The target is the FAD assembly factor SdhE from Alphaproteobacteria.

Target sequence: MTGDAELETRRKRLLYRSVYRGNKENDILLGQFARAHIAEFGIAELDQYERLLDTGDNEIFDWITGKVEVPTEADTPVLRKLLAFRVRF

Starting binder sequence: GPPSSSLDLKLRIYDAKTKKLLAEEEFDINPSDESVLDVIDDIIKSALKISPKIIVEEYLTNKSSGRSYRKYQEYKNEGGKIELVGQKLVPV

Predicted starting complex, target first:
């Protein structure tokens, strides 16, 4: 399996995790974000995104709404893209 | 960590104009089997061969909480290209 094939497999897995979070709001937000951006993610961005997806849904929601400041260890370029992403409702 | 919950998915696909049911399938969504996305994509592609614009309803039940919710997506086939247009029946 080539390195490109491994990236595509990883992108598909992370897309699946994005679309099916298990609640309506995060399914829509993370699903739309991943469909818009995941094809352009290389290894570094996929690492950042996977860590983000390992984060609990309430915590992500609190960051997006500005209720809680993003801690330094979670403050990545991919998270900043998510915070700037405009969900279409 | 990865999502800890499995979901039950009931998928229904309707012609956007006539509201006729075009397809209905059930899936077990679990963290270890992402191949379900490929199956769903194939069902959407097949429905778009029948109708130029479709509404996809996903009725999801979170198995650990027992809570259910619905998602709606609208797709069209434009010039042979499948295009997610949005969710005109829910917040888009």
């Amino acid at each position: 399996m080539t390195g490109d094939a491994e990236l595509e497999t990883r992108r598909k897995r992370l897309l699946y995790r994005s679309v099916y979070r298990g609640n309506k709001e995060n399914d829509i937000l993370l699903g739309q974000f991943a469909r818009a951006h995941i094809a352009e993610f290389g290894i570094a961005e996929l690492d950042q995104y996977e860590r983000l997806l390992d984060t609990g849904d309430n915590e992500i929601f609190d960051w997006i709404t500005g209720k809680v400041e993003v801690p330094t260890e979670a403050d990545t370029p991919v998270l900043r893209k998510l915070l700037a992403f405009r969900v279409r409702f | 960590g990865p999502p800890s919950s499995s979901l039950d998915l009931k998928l229904r696909i309707y012609d956007a104009k006539t509201k006729k049911l075009l397809a209905e399938e059930e899936f077990d969504i679990n963290p270890s089997d992402e191949s379900v996305l490929d199956v769903i994509d194939d069902i959407i592609k097949s429905a778009l061969k029948i109708s130029p614009k479709i509404i996809v309803e996903e009725y999801l039940t979170n198995k650990s909480s027992g809570r259910s919710y619905r998602k709606y997506q609208e797709y069209k086939n434009e010039g042979g290209k499948i295009e997610l247009v949005g969710q005109k029946l829910v917040p888009v």

All structures and binding outcomes described here come from computational prediction, and none has been measured.

The first variant, S32N, is predicted to be harmless, performing about as well as the starting design. Position 32 lies in a binder loop, where neither serine nor asparagine makes steady contact with the target. The starting design remains the reference, meaning the best design so far and the one into which new mutations are introduced.

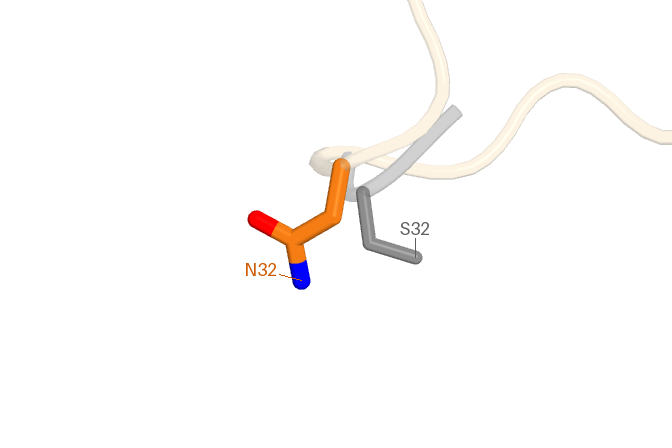
S32N is shown with no target residue near enough to draw; close-ups use gray for the old side chain, orange for the new and blue for the target. Each close-up shows one of several predicted models, with close polar atoms joined by dashes; some don't hold up in repeat predictions, and the text doesn't count them.

With L9M, L37M and L60D, the modelled interface deteriorates sharply. In the reference, L37 on the binder's first helix rests against target L15 and Y16, while strand residue L60 packs against target Y20 and L9 only grazes it. The variant cannot be placed reliably on the target. Putting a charged aspartate against an aromatic ring is a plausible cause, but the methionines may also contribute.

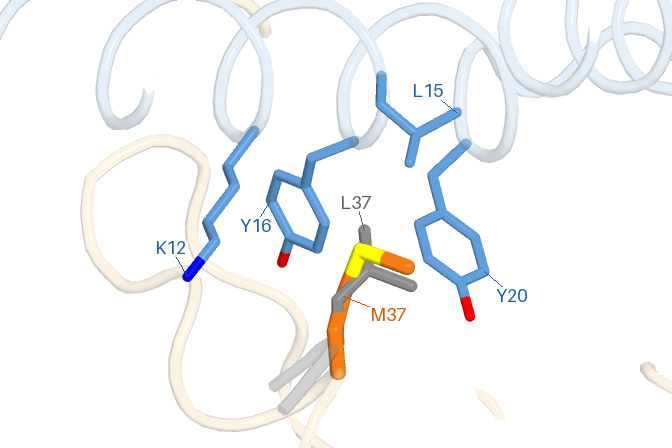
L37M is shown with target K12, L15, Y16 and Y20.

Y69Q is expected to make a much weaker binder. Y69, on the binder's fourth strand, lies across target G22, N23, K24 and D27 and forms hydrogen bonds with the N23 backbone and with D27. With glutamine, no dependable binding mode emerges. Glutamine can also form hydrogen bonds, but it probably lacks the reach and broad, rigid surface of tyrosine.

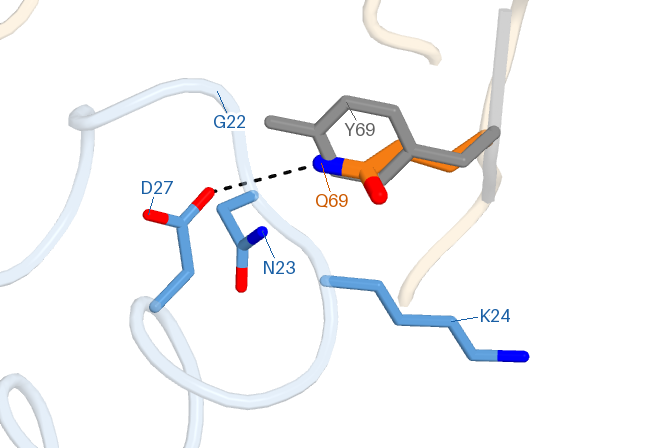
Y69Q is shown with target G22, N23, K24 and D27.

The variant carrying L9E and L37Y is predicted to bind far more weakly. Glutamate introduces a charge at the edge of target Y20, and tyrosine adds bulk where L37 meets target L15 and Y16. The model finds no convincing complex, and either mutation could be responsible.

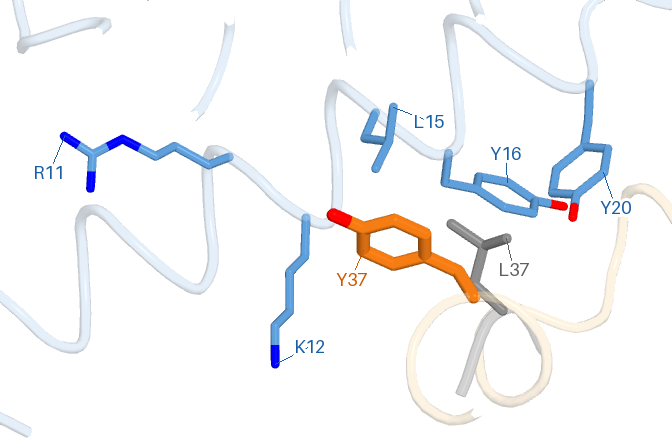
L37Y is shown with target R11, K12, L15, Y16 and Y20.

Together, L7N, Y69A and L84M are predicted to be very harmful. L7, on the first strand, normally sits against target Y20 and G22, whereas L84, on the fifth, only brushes target R35. The variant has no well-defined position on the target. Removing the Y69 ring could be enough to explain this, although a polar residue at position 7 may add to the damage.

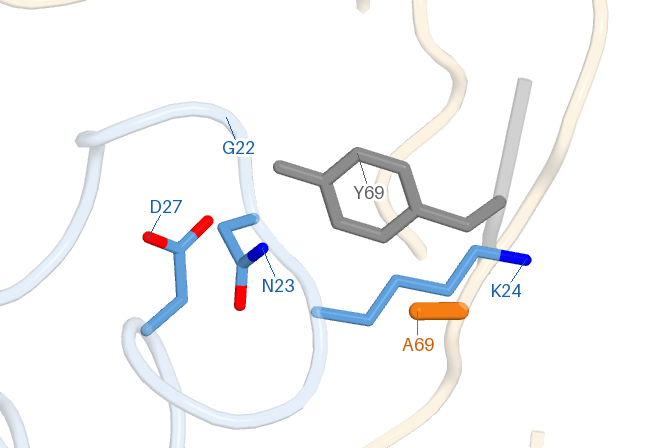
Y69A is shown with target G22, N23, K24 and D27.

The modelled interface also deteriorates severely with E58W and Y69L. E58, on the third strand, both packs against target Y20 and forms a hydrogen bond with it. Tryptophan cannot accept a hydrogen bond as a carboxylate does, and leucine has no polar group to offer target N23 or D27. No reliable complex is obtained, so the two effects cannot be separated.

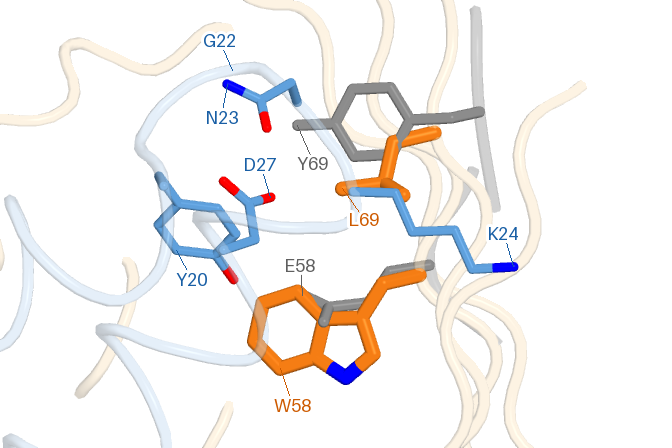
Y69L and E58W are overlaid on the reference complex, with target Y20, G22, N23, K24 and D27.

I29L with N30K gives a variant that is expected to be a stronger binder. On the second strand, I29 contacts target Y16 and Y20, while L29 keeps only Y20. In the adjoining loop, K30 retains the hydrogen bond that N30 makes to target Y16 through its backbone. Elsewhere, binder P3 gains contact with target R17 and binder E34 with target K12, while binder D33 loses its backbone hydrogen bond to Y16. The benefit may come from a small resettling along the target helix, and neither mutation can be credited alone. This variant becomes the reference.

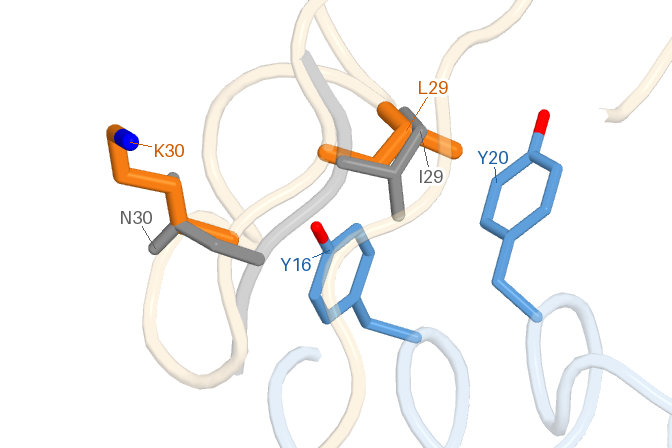
I29L and N30K are shown with target Y16 and Y20.

Combining G1F, P3V and L60G is predicted to weaken binding greatly. G1 has no stable contact in the reference, but P3 lies against target R17 and L60 against target Y20. The variant no longer docks with any certainty. Glycine removes the packing side chain at position 60 and may loosen its strand, though the N-terminal mutations could matter too.

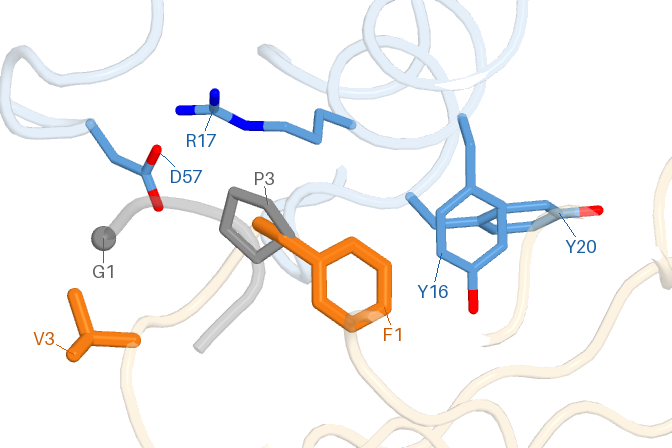
G1F and P3V are overlaid on the reference complex, with target Y16, R17, Y20 and D57.

The pair K30N and L89F is predicted to be harmful. The backbone hydrogen bond from position 30 to target Y16 survives the return to asparagine. Near the binder's C-terminus, L89 touches target K24 and I28, but phenylalanine reaches only K24. Binder P3 also loses target R17. A poorer fit of the ring, the loss of lysine or both may be responsible, and neither mutation is kept.

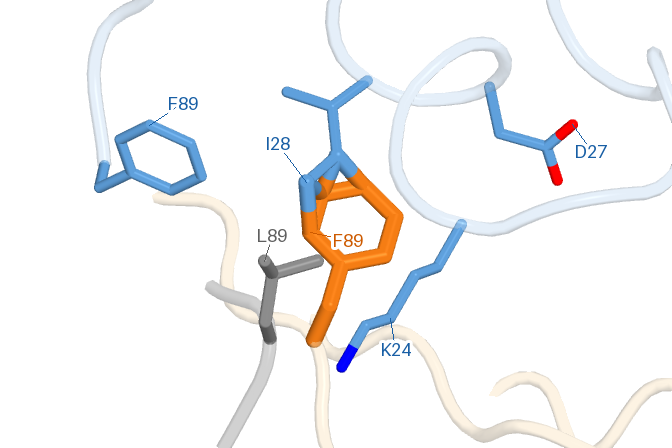
Binder L89F is shown with target K24, D27, I28 and F89.

Y69K on its own is expected to give a far weaker binder. Lysine could in principle pair with target D27, to which the tyrosine forms a hydrogen bond, yet no credible complex results. A complementary charge apparently cannot replace the ring's packing across target G22, N23 and K24.

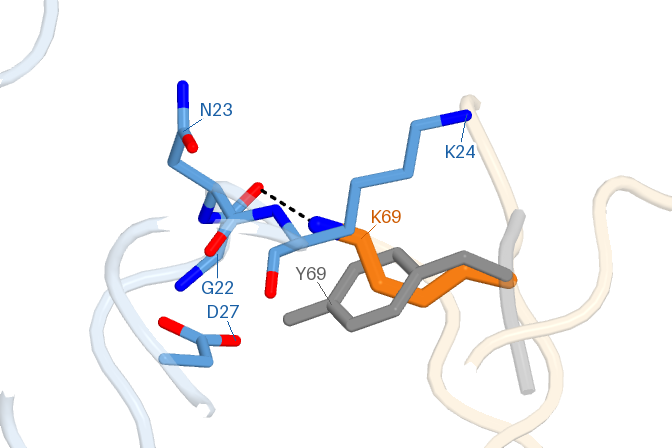
Y69K is shown with target G22, N23, K24 and D27.

Y69L, now tested alone, is predicted to be highly harmful. Leucine is hydrophobic, but it is shorter than tyrosine and cannot form the hydrogen bond to target D27, and its variant lacks a reliable placement. Alongside the glutamine and lysine results, this suggests that the site needs a flat ring and a polar tip together.

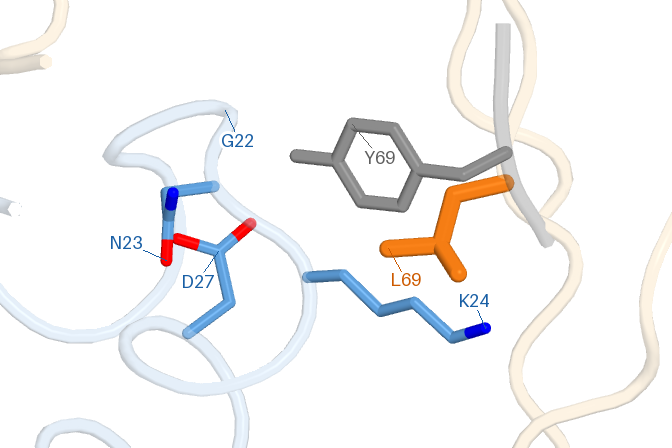
Y69L is shown with target G22, N23, K24 and D27.

When S32N is introduced into the current reference, the modelled interface improves. Serine has no lasting contact, whereas the longer asparagine now packs against target R13, and neighboring binder E34 gains a salt bridge to that arginine. Binder P2 replaces P3 against target R17, while packing is lost between binder L9 and target Y20 and between binder D38 and target K12. The same mutation was neutral in the starting design, so its benefit appears to depend on L29, K30 or both. The variant is adopted as the reference.

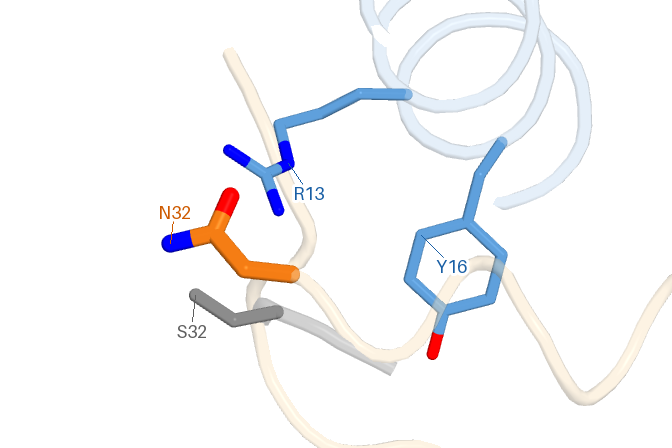
S32N is shown with target R13 and Y16.

The L37Y, E58I and Y69L variant is predicted to bind much more weakly. It enlarges the side chain facing target L15 and Y16, removes a hydrogen-bonding partner of target Y20 and takes away the ring covering target G22 to K24. Its position on the target is unresolved. Because Y69L alone was so damaging, this says little about the other two mutations.

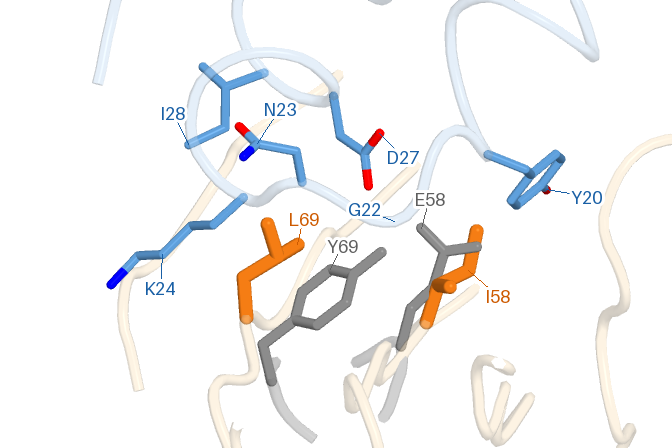
Y69L and E58I are shown with target Y20, G22, N23, K24, D27 and I28.

S6G, Q73N and K76V are together predicted to be helpful. None of these positions, one in the N-terminal loop and two on the fourth strand, contacts the target consistently before or after mutation. The binder's N-terminus shifts, however: G1 forms a backbone-to-backbone hydrogen bond with target R17, and P2 moves from R17 onto target Y16 and Y20. Binder N62 loses a hydrogen bond to the target G22 backbone, and binder L89 loses contact with target F89. A flexible glycine at position 6 may let the terminus settle against the aromatic rings, but it is not tested alone. All three mutations pass into the reference.

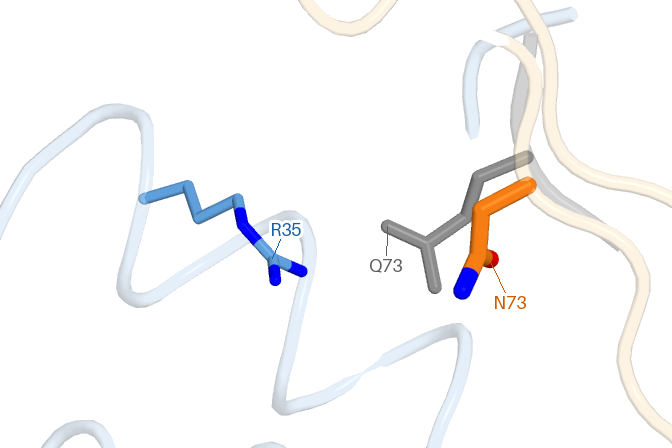
Q73N is shown with target R35.

With E58P and Q87L, the variant is expected to be a much weaker binder. Q87, on the fifth strand, contacts target I28 and forms a hydrogen bond with target Q32, which leucine cannot do. Proline removes the hydrogen bond from position 58 to target Y20 and is poorly suited to a strand. No trustworthy binding mode is found.

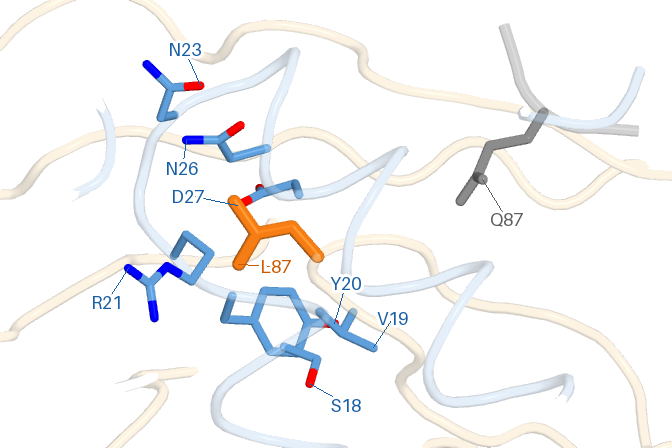
The Q87L-containing variant is overlaid on the reference complex, with target S18, V19, Y20, R21, N23, N26 and D27.

E34L makes the modelled interface deteriorate. On the first helix, E34 packs against target K12, R13 and Y16 and forms a salt bridge with R13. Leucine still touches R13 and Y16 but loses K12 and the salt bridge. Binder N32 and D33 also lose their contacts with R13 and Y16, respectively. Binder L37 trades target L15 for K12, and binder L89 regains target F89. This basic patch seems to prefer an acidic partner, and E34 is retained.

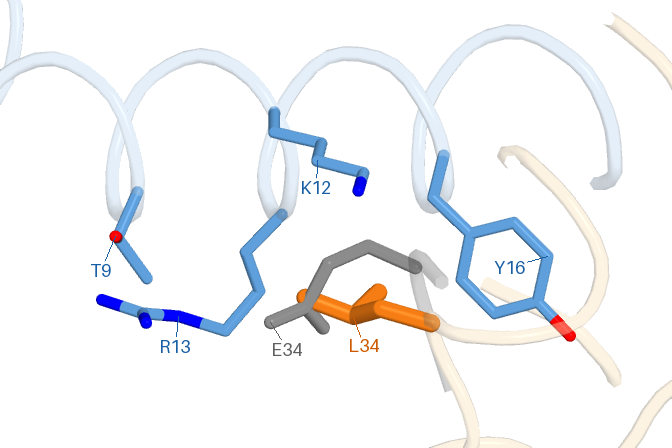
E34L is shown with target T9, K12, R13 and Y16.

Q87L alone is predicted to be harmless. Leucine gives up target I28 and the hydrogen bond to target Q32, packing against Q32 and R35 instead. Binder L89 loses target K24 and I28, and binder Y69 loses a hydrogen bond to the target G22 backbone. This edge of the interface appears adaptable, which points to E58P as the main problem in the earlier pair. With no gain, the reference keeps Q87.

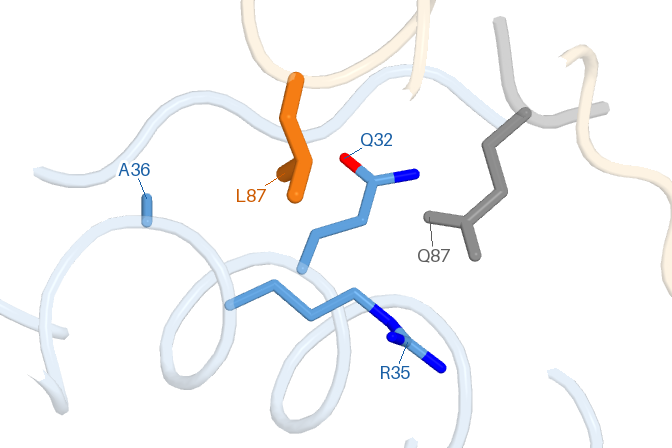
Q87L is shown with the reference binder superposed on the variant complex, beside target Q32, R35 and A36.

E58I combined with Y69W is predicted to bind far more weakly. The binder adopts a different orientation, with I58 against target F89 instead of Y20, and W69 against target E25 and F61 instead of G22, N23, K24 and D27. Tryptophan is aromatic but larger than tyrosine and lacks its hydroxyl, so it may not fit the original site. The accompanying loss of E58 prevents a firm conclusion.

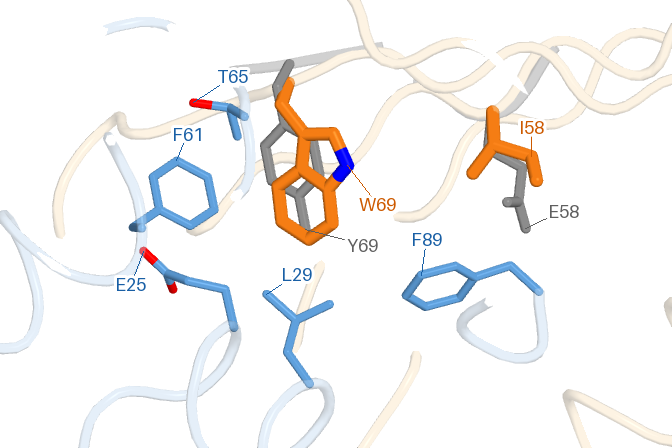
Y69W and E58I are shown with the reference binder superposed on the variant complex, beside target E25, L29, F61, T65 and F89.

G1S with E34D leaves predicted binding essentially unchanged. Serine preserves the backbone hydrogen bond to target R17 and adds packing against it. Aspartate keeps the contacts with target K12, R13 and Y16, including the R13 salt bridge. Set beside E34L, this suggests that charge matters more than length at position 34. The reference stays as it is.

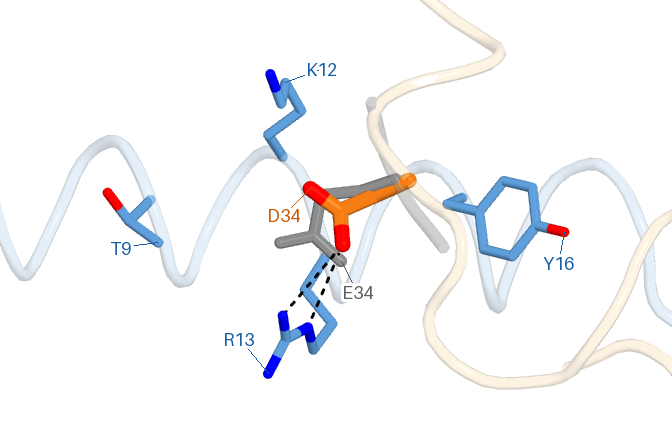
E34D is shown with target T9, K12, R13 and Y16.

The best design overall carries S6G, I29L, N30K, S32N, Q73N and K76V. Its interface is modelled with confidence, and it is expected to be a much stronger binder than the starting design.

Final binder sequence: GPPSSGLDLKLRIYDAKTKKLLAEEEFDLKPNDESVLDVIDDIIKSALKISPKIIVEEYLTNKSSGRSYRKYNEYVNEGGKIELVGQKLVPV

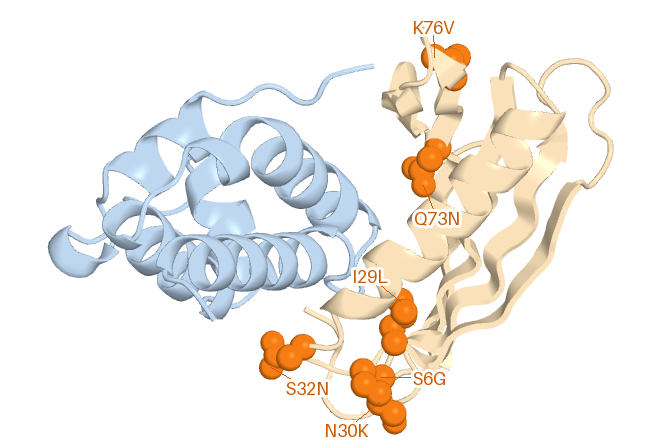
The final complex shows the target in pale blue, the binder in pale orange and side chains that differ from the start as orange spheres.

For this target, the predictions most clearly favor tyrosine at binder position 69, covering target G22 to K24 and forming hydrogen bonds with that loop's backbone and with D27. Binder K71 adds a salt bridge to D27. They also favor acidic residues facing the basic target helix: glutamate or aspartate at 34 for R13, supported by N32 in the L29/K30 background, with D38 pairing with K12.

Target Y16 and Y20 are covered by nonpolar binder residues P2, L7, L9, L29, L37 and L60, and binder E58 supplies a hydrogen bond to Y20. Keeping these is the safer choice, although those that were mutated were only changed in combination. Binder position 87 accepts glutamine or leucine, and mutations away from the contact surface can help. The predictions argue against replacing Y69, making position 34 hydrophobic or placing proline at 58, and, less certainly, against introducing charge, extra bulk or glycine among the leucines that meet target Y16 and Y20.